# A helical minibinder against a fungal RNase III domain

The binder covered a largely helical surface of an RNase III domain-containing protein from Herpotrichiellaceae. Leucines, valines and aromatic side chains lined this surface, with charged residues around its margins.

Target sequence: MAQIQFDLTRAEEITRYQFRDRGLLYEALQSATRDRDELTGEIHESDGNRRLAKLGFAVLELAVVDEWFRRGMSHRELDLLRKKFLAKDYLSDAAQQKALHTCLSMSQRQENIAAPPMTMKLVLSAVMGAVWLDADLNLSEGLNNVKWVMQTFGSVYLYCS

Starting binder, 63 residues: MKKKRKKRDEKLKESFREIREELRELYSKYKKARDDGNDDEAEELLQKIIDKIQEMYKYVLSQ

Modelled complex:
């Protein structure tokens, strides 16, 4: 109970965004799991944050082209932005640099092991999906919130002004 | 110049009106399904939302 609230508060500090619906943030921080029930032997699978991560990556793609269009940048500049800022390595490095992995499920944090790059990309993407959904049907606000949070992770081309 | 950005902002807003209306309806259904605990329906609706966002992405890219 207290550890979950501490992890959520830390994630809000890292992103510099306060969620209206913290349940969205909680879902974004859940890793996919495959657990065996010790009593029955049944295998329980959860996709964790993977669908939310798919949403978040789609929103990131939209945020990039949205800002590109609004700034009147060239198609060459867009190709460079997409290739650089939507890359798995960039997203995973940005998430690890801000220590977002310390907010993950207890199994990863307890082991004090850096999460794999794909896991970090998925977590950052899922958090962006959660940020976008948190705008309570104000879809323009949601996209601007995602741009704002990505500036915190070092994306200088995504302004919220 | 600020006038050029403002004009591009308005063009994009106008062009997205129908997609935004569809997205709002999908999002409202998604929230209800999620709040009601209908996980399979929520997942299906979330995928439809993803598809609409990708449609917006492709539209902007084509401009």
């Amino acid at each position: 109970m207290a550890q979950i609230q501490f992890d959520l508060t830390r994630a809000e500090e890292i992103t510099r965004y306060q969620f209206r619906d913290r349940g969205l943030l909680y879902e974004a921080l859940q890793s996919a799991t495959r657990d065996r029930d010790e009593l029955t032997g049944e295998i329980h699978e959860s996709d964790g944050n993977r669908r939310l991560a798919k949403l978040g990556f789609a929103v990131l793609e939209l945020a990039v082209v949205d800002e590109w269009f609004r700034r009147g940048m060239s198609h060459r500049e867009l190709d460079l932005l997409r290739k650089k800022f939507l890359a798995k390595d960039y997203l995973s490095d940005a998430a690890q640099q801000k220590a977002l992995h310390t907010c993950l499920s207890m199994s990863q944090r307890q082991e004090n092991i850096a999460a794999p790059p794909m896991t970090m990309k998925l977590v950052l993407s899922a958090v962006m999906g959660a940020v976008w959904l948190d705008a309570d049907l104000n879809l323009s606000e949601g996209l601007n919130n995602v741009k704002w949070v990505m500036q915190t992770f070092g994306s200088v081309y995504l302004y919220c002004s | 110049m600020k006038k050029k950005r403002k004009k591009r902002d308005e063009k994009l807003k106008e062009s997205f009106r129908e997609i935004r209306e569809e997205l709002r309806e999908l999002y409202s259904k998604y929230k209800k399904a999620r709040d009601d605990g209908n996980d399979d329906e929520a997942e299906e609706l979330l995928q439809k939302i993803i598809d609409k966002i990708q449609e917006m992405y492709k539209y902007v890219l084509s401009q």

The binder's first helix reached from target Phe69 and Arg70, past Trp132 and Leu133, to Asp21 and Glu27. Its second followed the target helix from Arg51 to Phe69. All structures and binding effects here are model predictions, and experiments might show something different.

Each variant was made from the working design, the best so far, and compared with it. Substitutions always refer to the binder.

## Q47L and I53F

Q47L with I53F greatly reduced predicted binding, leaving no reliable pose. Binder Gln47 had hydrogen-bonded to target Arg51, which a leucine side chain cannot do. Binder Ile53 had nestled among target Ala58, Val59, Leu62 and Trp132, where a phenyl ring may have been too bulky.

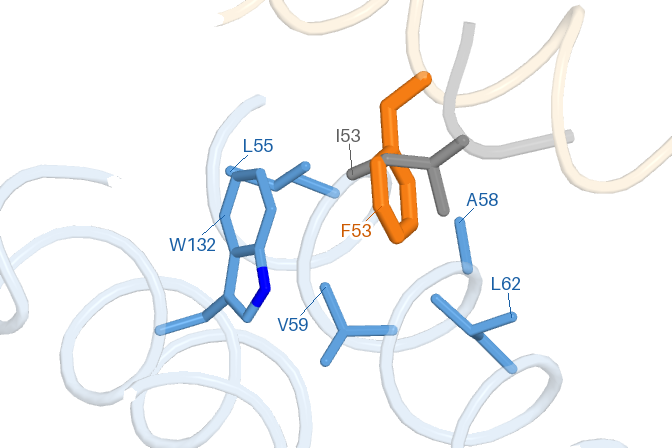
I53F beside target Ala58, Val59, Leu62 and Trp132, with the old side chain gray, the new one orange and target residues blue. Throughout, dashed lines are the polar contacts of just the one model drawn; the text follows the consensus of the predictions, so the two can differ.

## L12R, E43N and I53T

Combining L12R, E43N and I53T also reduced predicted binding sharply, and the binder could not be placed with confidence. Binder Leu12 had rested on target Phe69 and Arg70, and binder Glu43 had paired with target Arg51. Putting a charge at 12 and a hydroxyl into the nonpolar pocket around 53 could both have been costly.

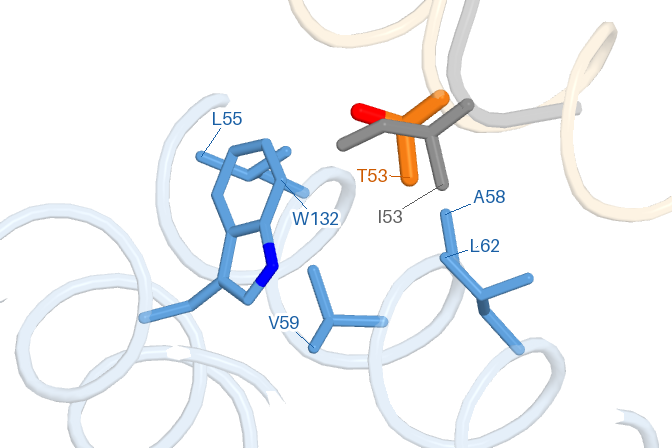
I53T among target Leu55, Ala58, Val59, Leu62 and Trp132.

## I50T and L61A

I50T and L61A together improved predicted binding. Binder Ile50 had touched target Arg51, Lys54 and Leu55, whereas threonine kept only Leu55. Binder residue 61 merely grazed the target near Trp68 and His75, before and after, and binder Gln47 lost its hydrogen bond to target Arg51. These contacts did not explain the gain. Both substitutions entered the working design.

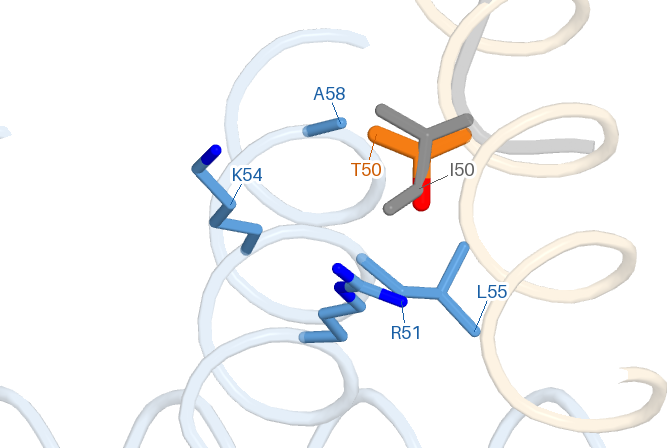
I50T beside target Arg51, Lys54, Leu55 and Ala58.

## R8E, Y30F and I49T

Predicted binding was reduced by R8E, Y30F and I49T. Binder Arg8 had hydrogen-bonded to the backbone of target Phe69 and Arg70 and lain against Gly72, but glutamate only brushed Phe69. Binder Phe30 and Thr49 still met target Leu133 and Trp132, respectively. Losing the arginine's hydrogen bonds was a plausible cause, though threonine also brought polarity to an aromatic contact.

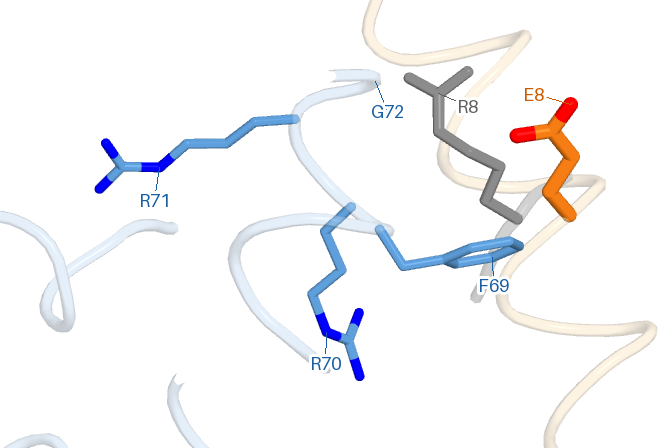
R8E near target Phe69, Arg70, Arg71 and Gly72.

## R34H and V60E

With R34H and V60E, predicted binding was reduced. Binder Arg34 had formed salt bridges with target Asp21 and Glu27 and leaned on Leu24; histidine reached only Glu27, with a hydrogen bond. Binder Glu60 kept the valine's contacts with target Val65 and Phe69 but brought its charge close to Asp66. Either weaker charge pairing or repulsion could have been responsible.

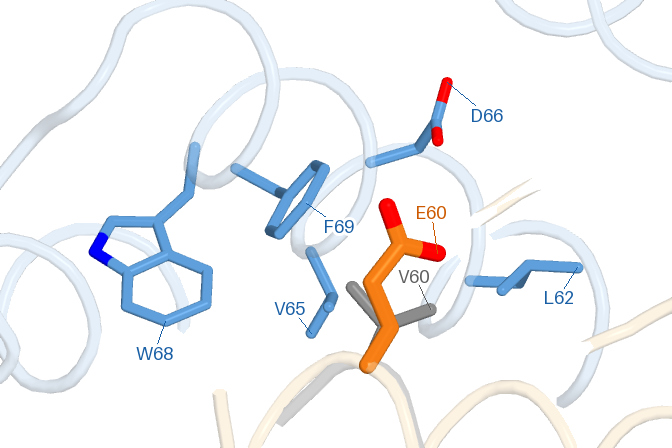
V60E beside target Val65, Asp66 and Phe69.

## R8M and I53M

R8M plus I53M produced a large reduction in predicted binding. Binder Met8 touched target Phe69 but lacked the arginine's backbone hydrogen bonds. Binder Met53 retained the isoleucine's partners and added target Leu55. The extra contact did not rescue the pair, and a long, flexible side chain may have fitted the pocket less well than a compact, branched one.

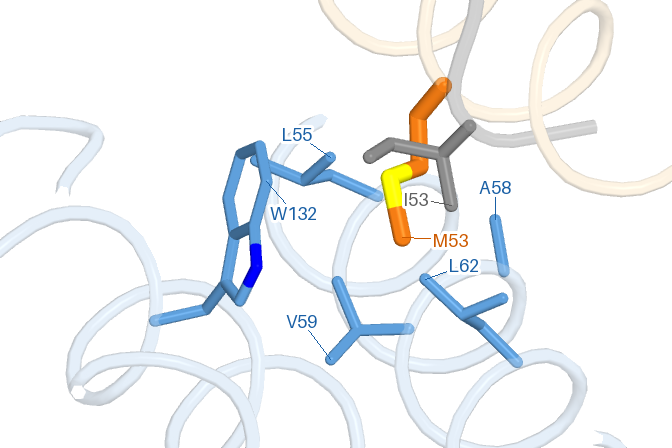
I53M among target Leu55, Ala58, Val59, Leu62 and Trp132.

## D9R, R34V and E43D

The combination of D9R, R34V and E43D strongly reduced predicted binding. Binder Asp9 had paired with target Arg70, and binder Arg34 with target Asp21 and Glu27; neither replacement made lasting contact. Binder Asp43 gained a salt bridge to target Arg51, apparently too little to offset the charge pairs lost at both ends of the first helix.

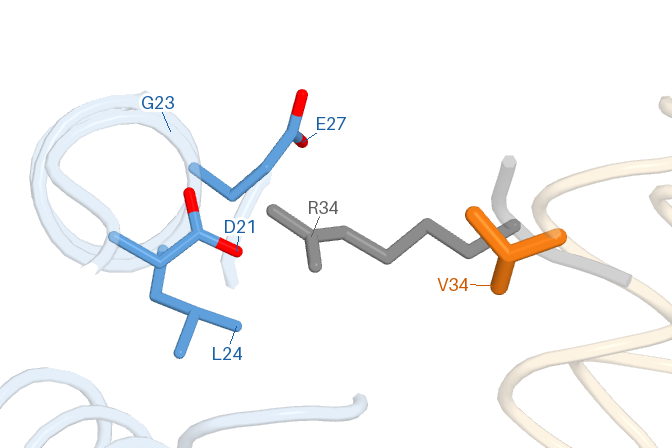
R34V near target Asp21, Leu24 and Glu27.

## Y27Q and Y57K

Y27Q with Y57K reduced predicted binding and shifted the pose. Binder Tyr27 had packed against target Leu133, Asp136 and Leu137 and hydrogen-bonded to the Leu133 backbone. Glutamine instead engaged target Trp132 and its backbone, perhaps leaving the leucines poorly covered. Binder Lys57 formed a salt bridge with target Glu61 but lost the tyrosine's contact with Leu62.

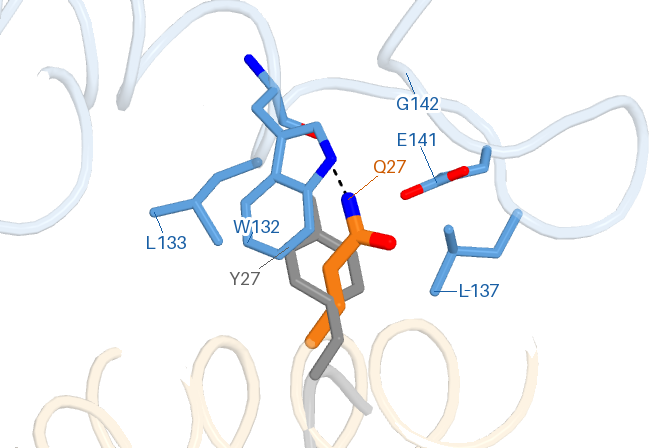
Y27Q near target Trp132, Leu133 and Leu137, with the old binder laid onto the new pose.

## Y27R, R34M and E44L

Predicted binding was greatly reduced with Y27R, R34M and E44L, and the pose moved again. Binder Arg27 hydrogen-bonded to the backbone of target Trp132 and touched Leu137, putting a charge on a mostly nonpolar patch. Binder Met34 lost the arginine's salt bridges, while residue 44 made no persistent contact in either form. The changes at 27 and 34 were the likelier causes.

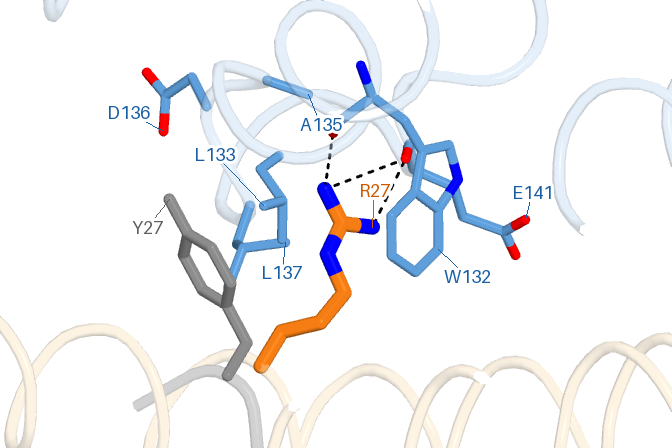
Y27R beside target Trp132, Leu133, Asp136 and Leu137.

## L12M and Q63N

L12M and Q63N reduced predicted binding. Binder Met12 kept the leucine's contact with target Phe69 but not with Arg70, and the shorter Asn63 at the binder's C-terminus no longer reached target Phe69. Although chemically conservative, the pair seemed to loosen the packing around that ring.

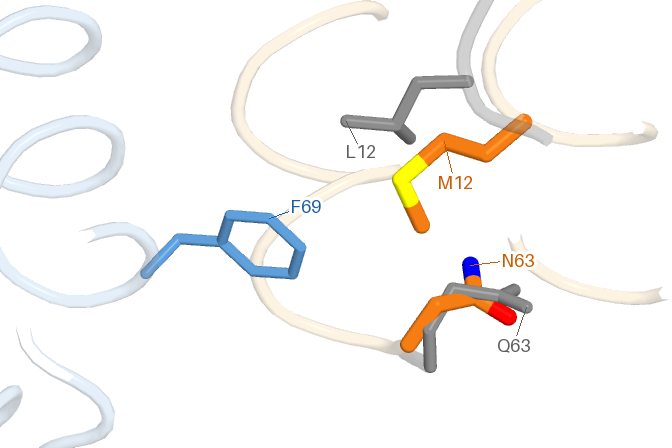
L12M and Q63N around target Phe69, with the old binder laid onto the new pose.

## L12W and R34W

Introducing L12W and R34W reduced predicted binding severely, and no dependable pose emerged. Tryptophan may have crowded target Phe69 and Arg70, where binder Leu12 had sat. At binder position 34 it could not supply the positive charge that had matched target Asp21 and Glu27.

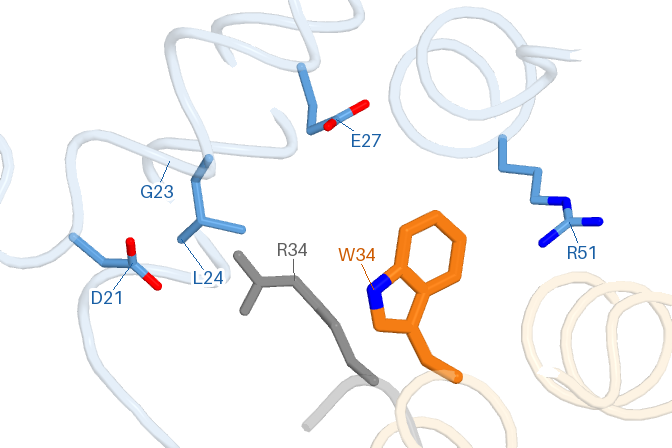
R34W near target Asp21, Leu24, Glu27 and Arg51.

## R20K and Y57K

R20K with Y57K left predicted binding essentially unchanged, and neither was kept. Binder Lys20 lay on target Leu139 as the arginine had. Binder Lys57 paired with target Glu61 and this time packed against Leu62 and Val65 too. This tolerance suggested that Y27Q had been the more damaging partner when Y57K appeared earlier.

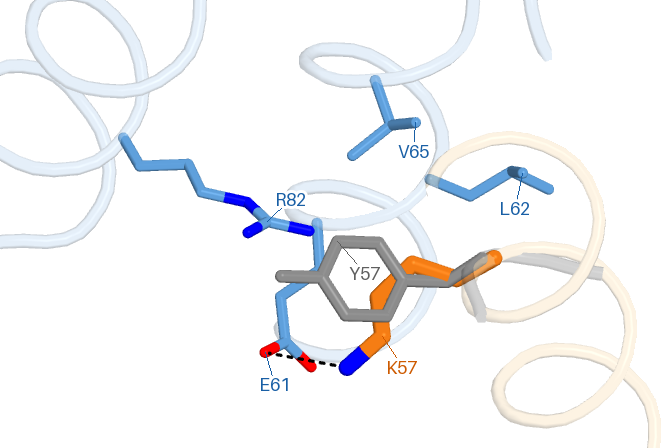
Y57K beside target Glu61, Leu62, Val65 and Arg82.

## R5A, R34H and I49A

Together, R5A, R34H and I49A greatly reduced predicted binding, with no trustworthy placement of the binder. Binder Arg5 had paired with target Glu67, binder Arg34 with target Asp21 and Glu27, and binder Ile49 had packed against target Trp132. Trimming side chains at such scattered sites probably weakened the interface along its length.

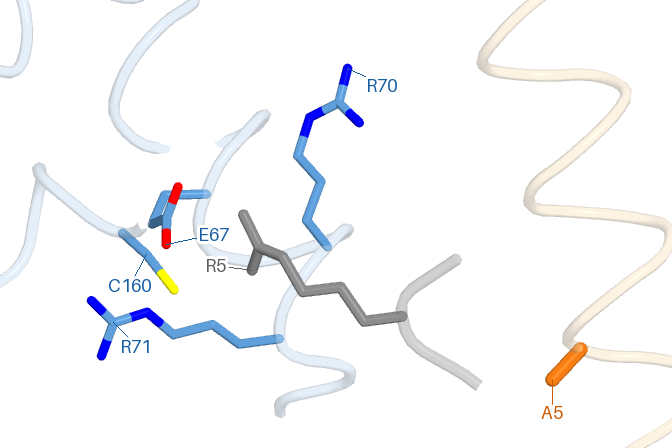
R5A near target Glu67, Arg70, Arg71 and Cys160, with the variant laid onto the earlier design's pose.

## Y27I, E43N and Y57A

Predicted binding was improved by Y27I, E43N and Y57A. Binder Ile27 gave up the tyrosine's hydrogen bond and packed against target Trp132 and Leu137. Nearby, binder Arg24 and Lys31 gained hydrogen bonds to the backbones of target Leu137 and Leu133, respectively. Binder Asn43 still touched target Arg51, and binder Ala57 still met target Glu61 and Leu62.

A smaller nonpolar residue at 27 may have let its neighbours settle against the target, although no substitution was tested alone. All three joined the working design.

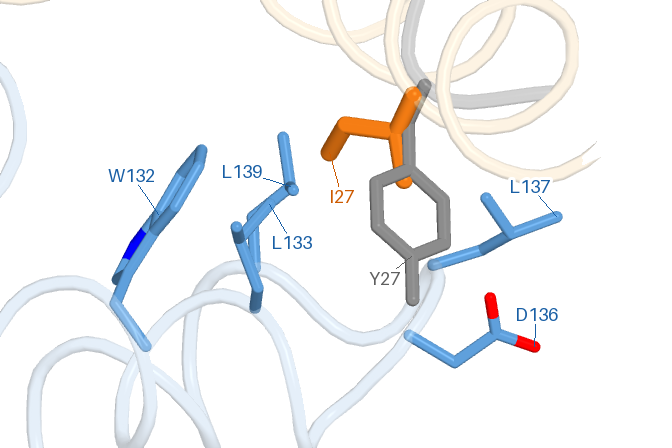
Y27I beside target Trp132, Leu133, Asp136, Leu137 and Leu139.

## R20K, Q47D and Q54E

After R20K, Q47D and Q54E, predicted binding was about the same, and the working design stood. Binder Lys20 preserved the contact with target Leu139, and residue 54 remained only in glancing contact with target Ala58. Binder Asp47, replacing a glutamine that had skimmed target Lys54, gained a salt bridge to Arg51. Such pairs may add little when exposed to water.

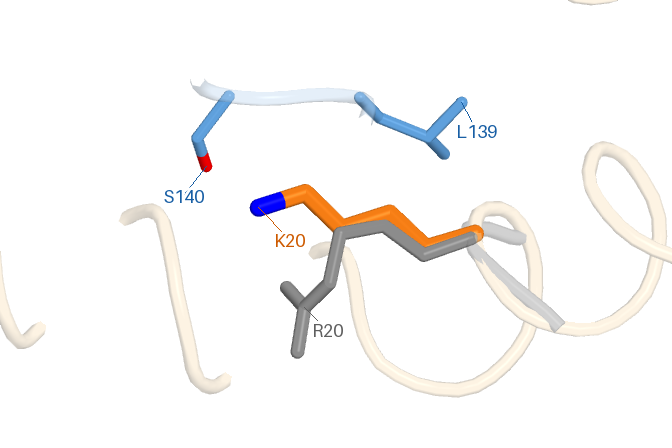
R20K beside target Leu139 and Ser140.

## K2G and S28R

K2G and S28R left predicted binding effectively unchanged and were not retained. Binder residue 2 had no stable contact as lysine or glycine. Binder Arg28 packed against target Leu137, which serine had scarcely reached, but this apparently peripheral contact brought no evident benefit.

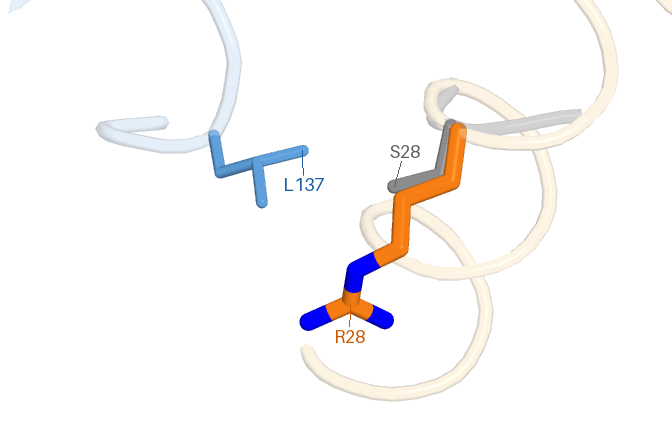
S28R beside target Leu137.

## K6A, I53V and M56L

Predicted binding was largely unchanged by K6A, I53V and M56L, so these were set aside. Binder residue 6 stayed clear of the target, and binder Leu56 took over the methionine's contact with target Leu62. Binder Val53 kept all the isoleucine's partners. Valine is nonpolar and beta-branched like isoleucine, which may explain why it was accommodated.

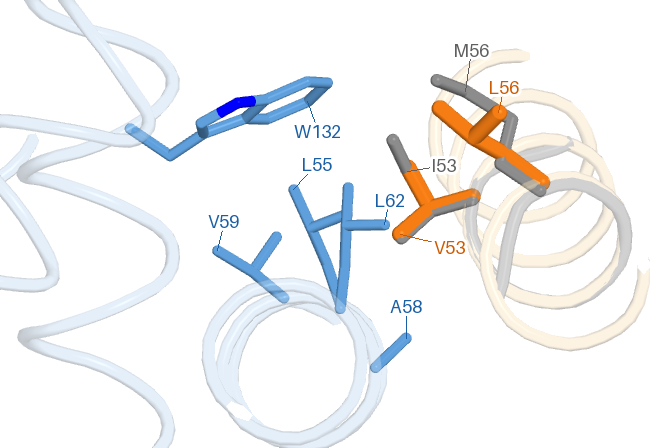
I53V and M56L against target Ala58, Val59, Leu62 and Trp132.

## D9R and L23I

D9R with L23I left predicted binding much as it was, and neither was adopted. Binder Arg9 exchanged the aspartate's salt bridge to target Arg70 for one to Asp66. Binder Ile23 added target Trp132 to the leucine's contact with Leu139. The tolerated charge reversal cast suspicion on R34V in the earlier D9R variant, though the background had since changed.

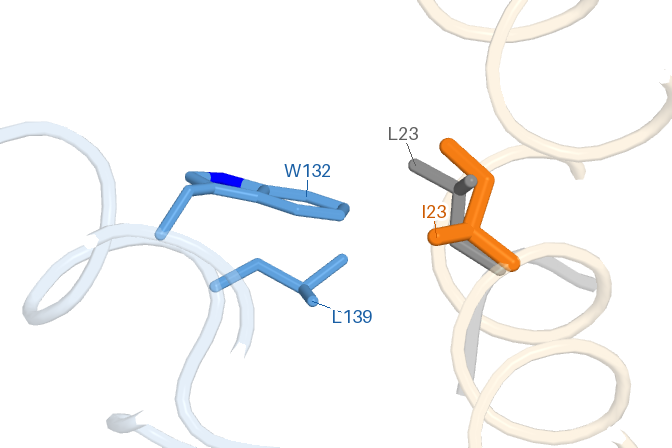
L23I beside target Trp132 and Leu139.

## K31R, M56L and V60I

With K31R, M56L and V60I, predicted binding was practically unchanged, and the working design was retained. Binder Arg31 kept the lysine's links to target Leu133 and Asp136 and added a salt bridge to Asp21. Binder Leu56 and Ile60 preserved the packing on target Leu62, Val65 and Phe69. Binder Arg5 lost its salt bridge to target Glu67, as it had in both reduced and unchanged variants, so that loss alone said little.

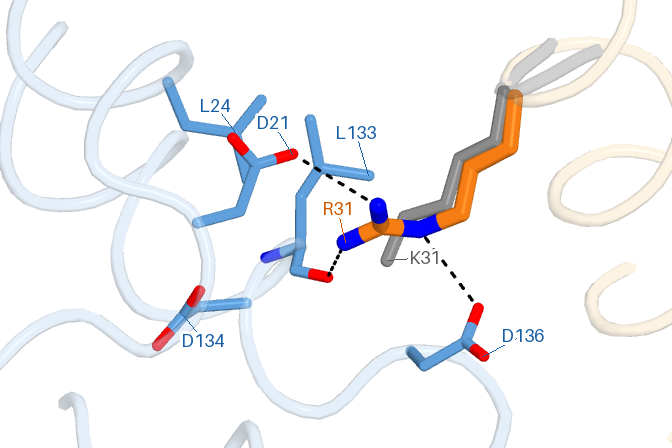
K31R near target Asp21, Leu133 and Asp136.

## The resulting design

The best design carried Y27I, E43N, I50T, Y57A and L61A. Its predicted binding was greatly improved over the start, and its interface was modelled with confidence. In this model, binder Thr50 touched target Lys54 and Leu55, and the backbone of binder Ala61 hydrogen-bonded to target His75.

Final sequence: MKKKRKKRDEKLKESFREIREELRELISKYKKARDDGNDDEANELLQKITDKIQEMAKYVASQ

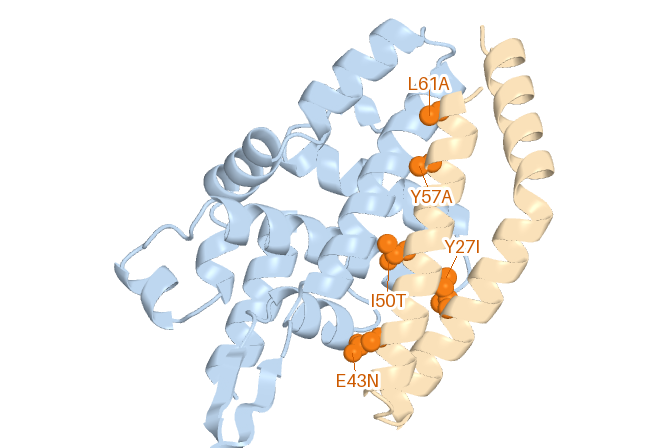
The whole final complex, with the target pale blue, the binder pale orange and side chains that differ from the start as orange spheres.

## What the predictions favor on this surface

The predictions favored compact nonpolar side chains at the centre of the binder's interface. Isoleucine or valine suited position 53, against target Ala58, Val59, Leu62 and Trp132, and isoleucine suited 27, against target Trp132 and Leu137. Binder Ile49 on target Trp132, Leu12 on Phe69, and valine or isoleucine at 60 extended that packing.

At the margins, they favored binder Arg34 facing target Asp21 and Glu27, Arg8 on the target backbone at Phe69 and Arg70, and a basic residue at 31 facing target Asp136. Every variant replacing Arg34 or Arg8 had reduced predicted binding. Small residues served at binder positions 50, 57 and 61, and extra peripheral salt bridges offered no clear gain.

The changes to avoid appeared to be a larger, more flexible or polar residue at binder position 53, a polar or charged one at 27, an acid at 60, and replacement of Leu12. Because every variant combined substitutions, these preferences remained inferences.